Interviewer: The target is the Immunity protein 40 domain-containing protein from Clostridium, with this sequence: MSIHCRINLPDNFPKELIDISKSLKNIGVLELAWNKENSIKVIDFLNENNYLILGGDVYKVIDGELNSTCDSWYFSGDKFKSSQELLYESRNRAIEYINKYHKMNGQDYYYSIVFILSK

The starting minibinder is: MKVIARITVKITYKGKVYTFIADISPVGNGPDIKFITADYELEHADSIQNKIQARVALAYLAGDLYAAEDEVVELLKGFNSKYEVEAEVEFL

In silico complex, binder last:
Amino acid sequence: MSIHCRINLPDNFPKELIDISKSLKNIGVLELAWNKENSIKVIDFLNENNYLILGGDVYKVIDGELNSTCDSWYFSGDKFKSSQELLYESRNRAIEYINKYHKMNGQDYYYSIVFILSK
Amino acid sequence: MKVIARITVKITYKGKVYTFIADISPVGNGPDIKFITADYELEHADSIQNKIQARVALAYLAGDLYAAEDEVVELLKGFNSKYEVEAEVEFL
Repeated sequence: MSIHCRINLPDNFPKELIDISKSLKNIGVLELAWNKENSIKVIDFLNENNYLILGGDVYKVIDGELNSTCDSWYFSGDKFKSSQELLYESRNRAIEYINKYHKMNGQDYYYSIVFILSK
Repeated sequence: MKVIARITVKITYKGKVYTFIADISPVGNGPDIKFITADYELEHADSIQNKIQARVALAYLAGDLYAAEDEVVELLKGFNSKYEVEAEVEFL
């Protein structure tokens, strides 16, 4: 089985956001995850650069390492809306989910984000 | 909209096979992903559906729906290392 990297960040992605991320490589997932505050900064950066936020996964920090939770979200927008409306809605869905999750569960969680450049 | 593809995900866990099958249709600006089979007996089945949907949507929009196969397998094995996962995309 090959592990393929889906970390295809835009060339202008802020280095400081990479530096404060946690890698999921230890569980065989080639993704980065961020705490609540920084995940919102990542989402805003991506969205401002025309990326749709398709969904994400939640991980718990246990003894300094990320562990899978069962929790995730998926954006299911009205497919007939304009690209700009979908960008707006996908960002809002993600931020609402992360804020609610943080409020309910506290600060020991990191969020990975699934995204794609909108045409 | 016409169904153009199907993804079948089989999870073997503790000697039992759990099956998730979704139909994929082009609708407007994105894919419509509708599960026609989901084994809710498997714990966290709704979260598993979300994980599949996000990776299928990514692969669809990237123009390489077959990429969803390995992405789903990788993610679900990372979720539970005791899962044996197979994923297959079939164009209809």

Designer: Every structure and outcome here comes from computed predictions rather than measurements.

Interviewer: The first design makes p.Leu75Lys and p.Lys77Arg in the binder's second helix. Leu75 grazes target Val29, Asp57 and Tyr59, while Lys77 has no lasting contact. What happens?

Designer: Predicted binding is much weaker, so the starting design remains the reference, meaning the best so far. No reliable binding arrangement emerges. A charge beside target Val29 may be unwelcome, but neither substitution is tested alone.

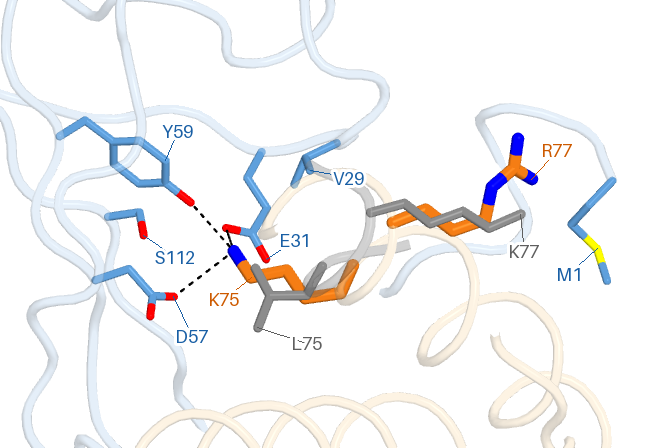
Binder p.Leu75Lys and p.Lys77Arg, with old side chains in gray and new ones in orange, near target Val29, Asp57 and Tyr59 in blue. These views use one predicted model apiece and draw its polar contacts as dashes; the text counts only contacts that most of the models share.

Interviewer: What about p.Tyr13Ile, p.Gln53Ala and p.Leu61Tyr? Binder Tyr13, in the first strand, has no regular target partner. In the first helix, Gln53 rests on target Tyr74, and Leu61 on target Leu54 and Ile116.

Designer: Predicted affinity decreases, and the binder's placement becomes uncertain. Tyrosine might be too bulky for that hydrophobic patch, though the other substitutions could contribute.

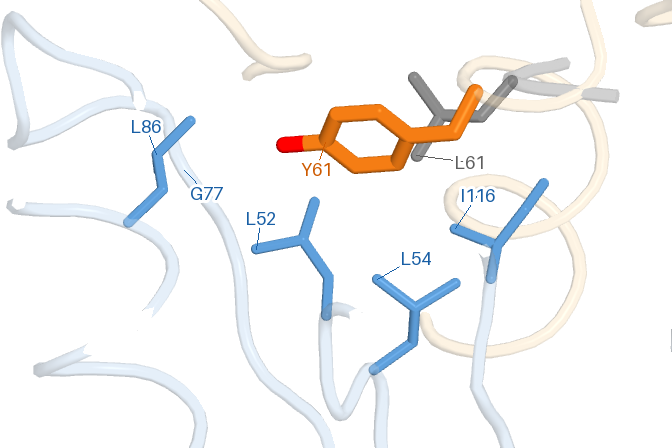
Binder p.Leu61Tyr with target Leu52, Leu54 and Ile116.

Interviewer: Another design combines p.Asn50Met, p.Asp70Gly and p.Phe79Asp. On the binder, Asn50 meets target Tyr74, Asp70 skims target Ser2, and Phe79 covers target Thr69 and Cys70.

Designer: These are expected to reduce affinity sharply, with no dependable complex. Plausibly, glycine loosens the second helix while aspartate puts a charge where a nonpolar side chain fits better.

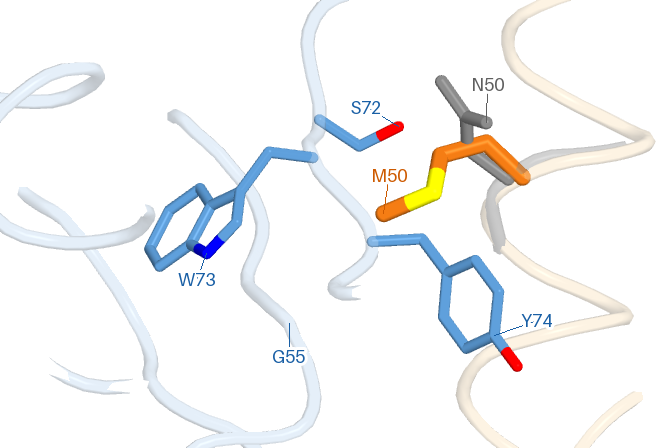
Binder p.Asn50Met, overlaid on the reference pose, beside target Ser72, Trp73 and Tyr74.

Interviewer: How do p.Lys51His, p.Glu71Tyr and p.Lys77Tyr fare? Binder Lys51 and Glu71 form salt bridges with target Asp57 and Arg6, respectively, while binder Lys77 has no steady partner.

Designer: Predicted binding is far weaker, and the new contacts cannot be assigned. Histidine is shorter than lysine and mostly neutral, so losing the bridge to target Asp57 is one possible cause.

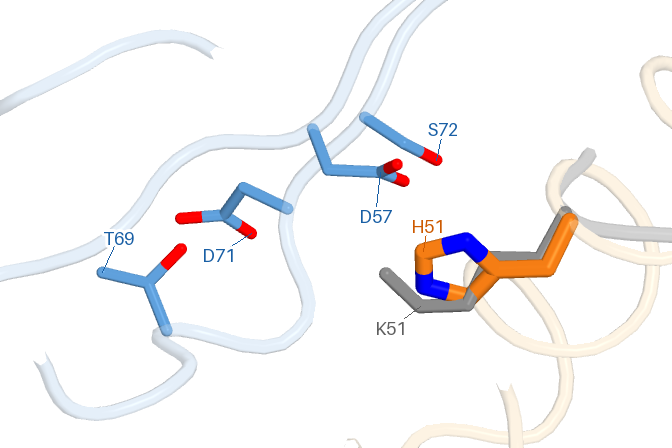
Binder p.Lys51His near target Asp57, Thr69, Asp71 and Ser72.

Interviewer: And p.Asp70His alone, where the binder's aspartate only brushes target Ser2?

Designer: Predicted affinity decreases. The histidine finds no consistent partner, and binder Glu74, a helical turn away, stops packing against target Gly28 and Val29. That suggests an indirect effect on how the second helix sits.

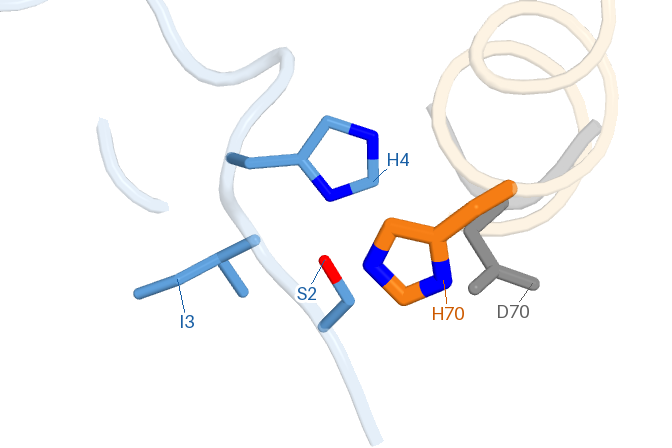
Binder p.Asp70His with target Ser2, Ile3 and His4.

Interviewer: Binder Ala54, in the first helix, lightly touches target Leu54, Tyr74 and Val114. What does p.Ala54Asp do?

Designer: It is expected to reduce affinity greatly, leaving no credible arrangement. Aspartate would probably have to shed water against this hydrophobic surface without a compensating positive charge. Even a residue with faint contacts can occupy a demanding position.

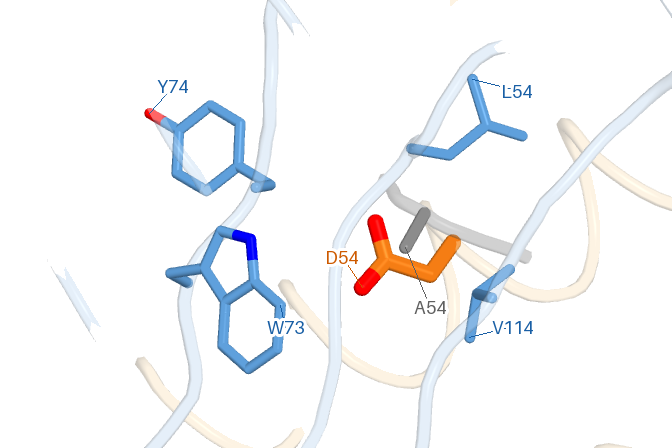
Binder p.Ala54Asp with target Leu54, Trp73, Tyr74 and Val114.

Interviewer: Now p.Lys51His comes with p.Ala57Phe and p.Gly78Asn. Binder Lys51 pairs with target Asp57, binder Ala57 lies against target Tyr74, and the backbone of binder Gly78 hydrogen-bonds to target Ser68.

Designer: Predicted binding is much weaker, and the binder has no clear placement. Loss of the salt bridge is again a suspect, although phenylalanine could also crowd the space that alanine occupies.

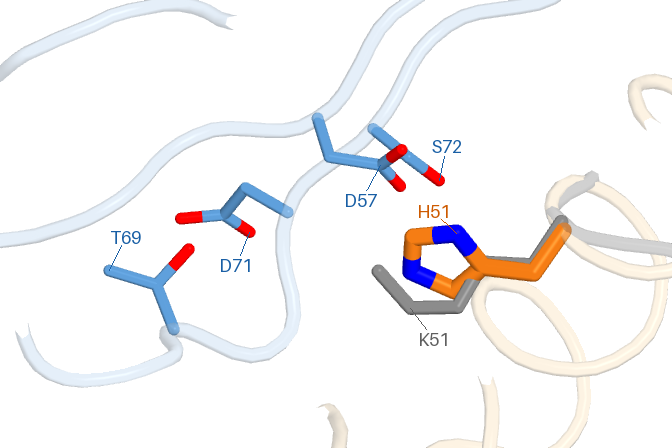
Binder p.Lys51His, superimposed on the reference pose, near target Asp57, Thr69 and Ser72.

Interviewer: What follows from p.His44Phe and p.Ser47Ala? The binder's loop residue His44 touches target Cys70, and its Ser47, in the first helix, hydrogen-bonds to target Ser72 and the backbone of target Cys70.

Designer: Predicted affinity decreases steeply, without a trustworthy complex. Alanine lacks serine's hydroxyl, so lost hydrogen bonds are a reasonable explanation, but the loop substitution may matter too.

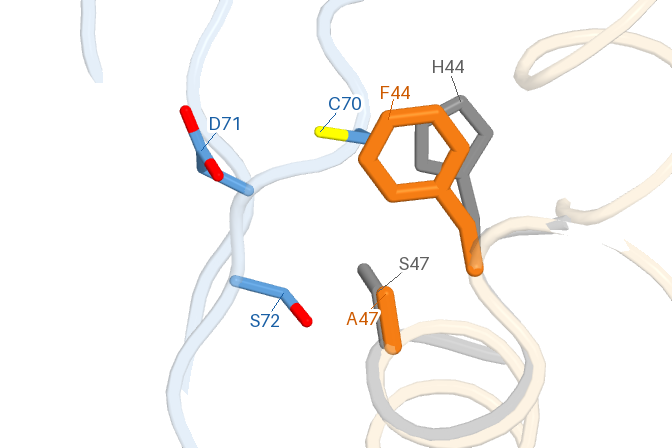
Binder p.Ser47Ala and p.His44Phe, overlaid on the reference pose, with target Cys70, Asp71 and Ser72.

Interviewer: Consider p.Lys51Tyr with p.Phe79Met, replacing the lysine paired with target Asp57 and the ring lying on target Thr69 and Cys70.

Designer: The pair gives far weaker predicted binding and no settled geometry. Every design so far that replaces binder Lys51 fares badly, which points toward its positive charge, though it is never changed alone.

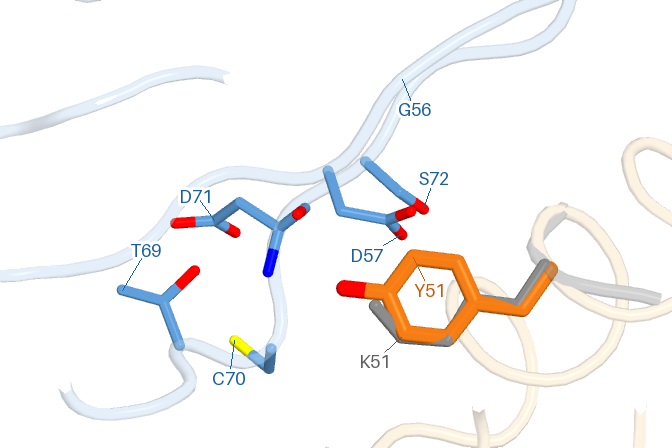
Binder p.Lys51Tyr, placed on the reference pose, near target Asp57, Cys70 and Ser72.

Interviewer: Binder Leu58, in the first helix, sits against target Leu54, Val114 and Ile116. How does p.Leu58Glu compare?

Designer: Predicted affinity increases, and this becomes the reference. Glutamate still packs against target Leu54 and Val114 and adds a salt bridge to target Arg6. Binder Ala54 now presses on target Val114, while binder Phe79 leaves target Thr69. The charge probably suits this spot because it can reach a partner beside the hydrophobic patch.

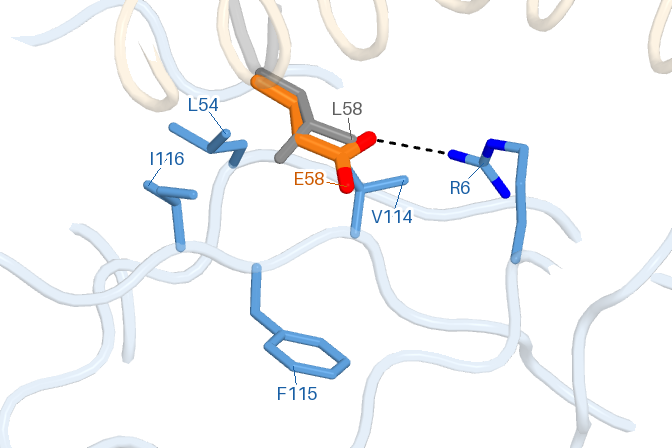
Binder p.Leu58Glu with target Arg6, Leu54, Val114 and Ile116.

Interviewer: From there come p.Asn29Tyr, p.Asp70Glu and p.Phe79Leu. The binder's loop residue Asn29 hydrogen-bonds to the backbone of target Lys79 and Lys81. Binder Asp70 now has no regular contact, and binder Phe79 meets target Ser68 and Cys70.

Designer: Together they are expected to reduce affinity substantially, and no reliable interface appears. Tyrosine may not reproduce asparagine's compact hydrogen bonding to the target loop, but its share of the effect is unknown.

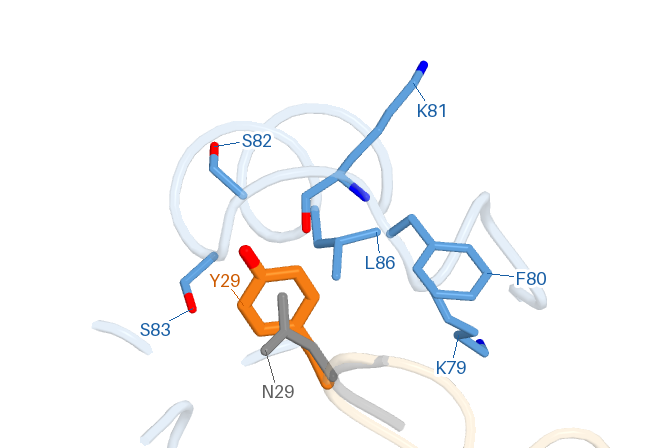
Binder p.Asn29Tyr, overlaid on the reference pose, beside target Lys79, Phe80, Lys81 and Leu86.

Interviewer: What about p.Ser47Asn, p.Glu58Leu and p.Phe79Met? The serine bonds to target Cys70 and Ser72, the glutamate contacts target Arg6, Leu54 and Val114, and the phenylalanine touches target Ser68 and Cys70.

Designer: Predicted binding is much stronger, and all three carry into the new reference. Binder Asn47 nestles against target Cys70 and Asp71 and hydrogen-bonds to both the backbone and side chain of target Ser72. The restored leucine regains target Ile116, the methionine retains target Cys70, and binder Lys51 gains contact with target Ser72. Binder positions 58 and 71 both lose their salt bridges to target Arg6.

Asparagine's fuller fit may drive the gain, but no design isolates it. Nor does this show that leucine beats glutamate at position 58, since the single substitution favors glutamate.

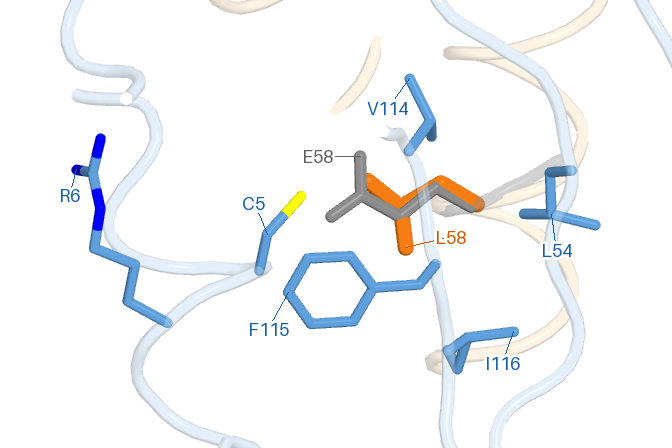
Binder p.Glu58Leu with target Arg6, Leu54, Val114 and Ile116.

Interviewer: Next are p.Asn47Asp and p.Ala54Thr. The asparagine engages target Cys70, Asp71 and Ser72, and the alanine touches target Val114.

Designer: Predicted affinity decreases greatly. The aspartate keeps only part of the bonding to target Ser72 and sits near the like charge of target Asp71. The threonine contacts target Leu54 and Val114, but binder Ala57 loses target Leu54 and Tyr74, and binder Lys51 loses target Ser72. Repulsion, added bulk or both may displace the first helix.

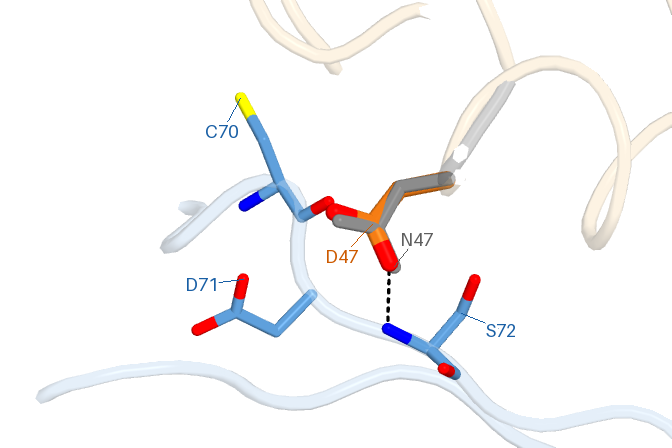
Binder p.Asn47Asp with target Cys70, Asp71 and Ser72.

Interviewer: And p.Asn47Ile with p.Glu71His? That replaces the same asparagine bonded to target Ser72, plus a glutamate now without a steady partner.

Designer: Predicted binding is far weaker, with the placement unresolved. Isoleucine's side chain cannot form hydrogen bonds, which fits a preference for a neutral polar residue at binder position 47, though the histidine cannot be excluded as a cause.

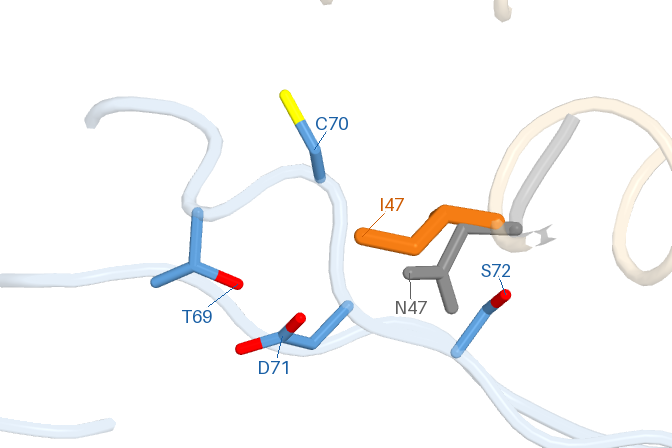
Binder p.Asn47Ile, superimposed on the reference pose, near target Cys70, Asp71 and Ser72.

Interviewer: What does p.Leu61Ala do, given that the leucine rests on target Leu54 and Ile116?

Designer: Predicted affinity is essentially unchanged, so the reference keeps leucine. Alanine still reaches target Ile116. Binder Ala57 and Leu58 lose target Tyr74 and Leu54, respectively, while binder Asn29 adds contacts with target Lys79 and Leu86, and binder Asn50 bonds to target Ser72. These shifts may offset one another.

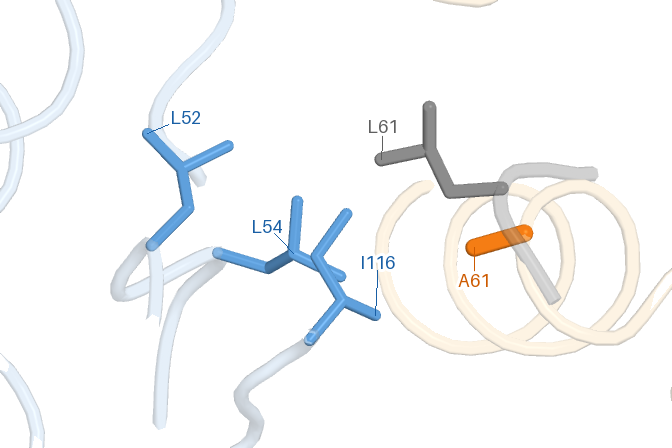
Binder p.Leu61Ala with target Leu52, Leu54 and Ile116.

Interviewer: Binder Gln53 leans on target Tyr74. How does p.Gln53Trp fare?

Designer: It is expected to reduce affinity. Tryptophan spreads across target Tyr74, Phe75 and Ser76, while binder Ala57 loses target Tyr74. That same loss is tolerated with p.Leu61Ala, so the contacts do not clearly explain the result.

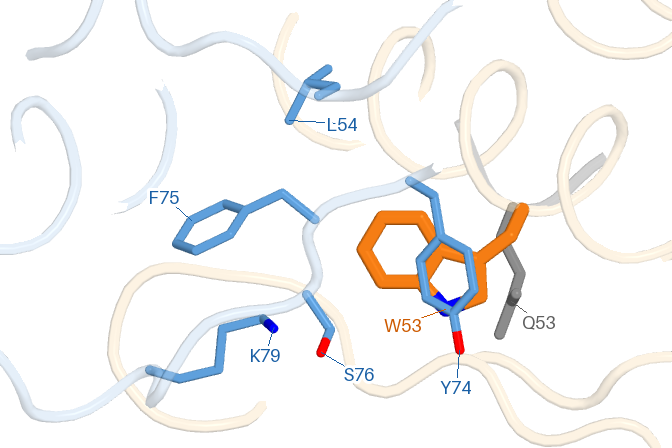
Binder p.Gln53Trp with target Tyr74, Phe75 and Ser76.

Interviewer: What about p.Glu71Ala and p.Leu75Ile in the second helix? The glutamate has no persistent contact, and the leucine just grazes target Val29, Asp57 and Tyr59.

Designer: The pair is expected to enhance affinity, and both are kept. Isoleucine packs against target Val29 and Asp57, while alanine brushes target Arg6. Binder Asn50 gains a hydrogen bond to target Ser72, although binder Glu74 leaves target Gly28 and approaches the like charge of target Glu31. Isoleucine's branching may fit more snugly, but the two effects cannot be separated.

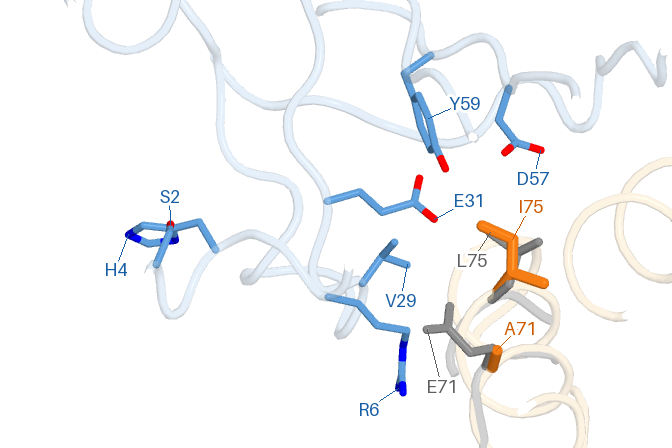
Binder p.Leu75Ile and p.Glu71Ala with target Arg6, Val29, Glu31 and Asp57.

Interviewer: Which design ranks highest overall?

Designer: That one, with much stronger predicted binding than the start. It differs by p.Ser47Asn, p.Glu71Ala, p.Leu75Ile and p.Phe79Met, and its interface is confidently modelled. Its sequence is: MKVIARITVKITYKGKVYTFIADISPVGNGPDIKFITADYELEHADNIQNKIQARVALAYLAGDLYAAEDAVVEILKGMNSKYEVEAEVEFL

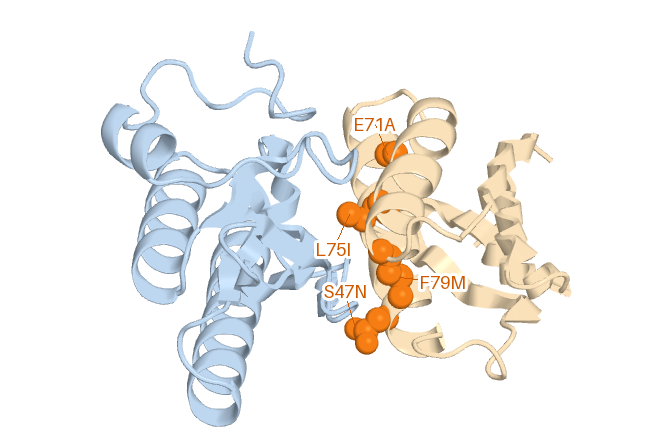
The whole final complex, with the target in pale blue, the binder in pale orange and side chains that differ from the start as orange spheres.

Interviewer: So what does this target want from a binder?

Designer: The predictions favor a first helix that combines polar anchors with hydrophobic packing. Binder position 47 appears to want a neutral hydrogen-bonding side chain, such as asparagine, facing target Ser72. Binder Lys51 and Arg55 supply positive charge to target Asp57, with the arginine also reaching target Glu31. Small residues at binder positions 54 and 57 suit the surface around target Leu54, Tyr74 and Val114. Binder position 58 takes leucine, or glutamate that reaches target Arg6, and position 61 accepts leucine or alanine.

In the second helix, the favored design sets isoleucine at 75 against target Val29 and methionine at 79 against target Cys70, while binder Glu74 bonds to target Arg6 and the backbone of target Leu30. Binder Val27 and Asn29 hold the target loop from Lys79 to Lys81.

The single substitutions argue against aspartate at binder position 54, tryptophan at 53 and histidine at 70. With less certainty, the combined ones argue against replacing binder Lys51, putting an acidic or nonpolar residue at 47, or introducing lysine at 75 or aspartate at 79.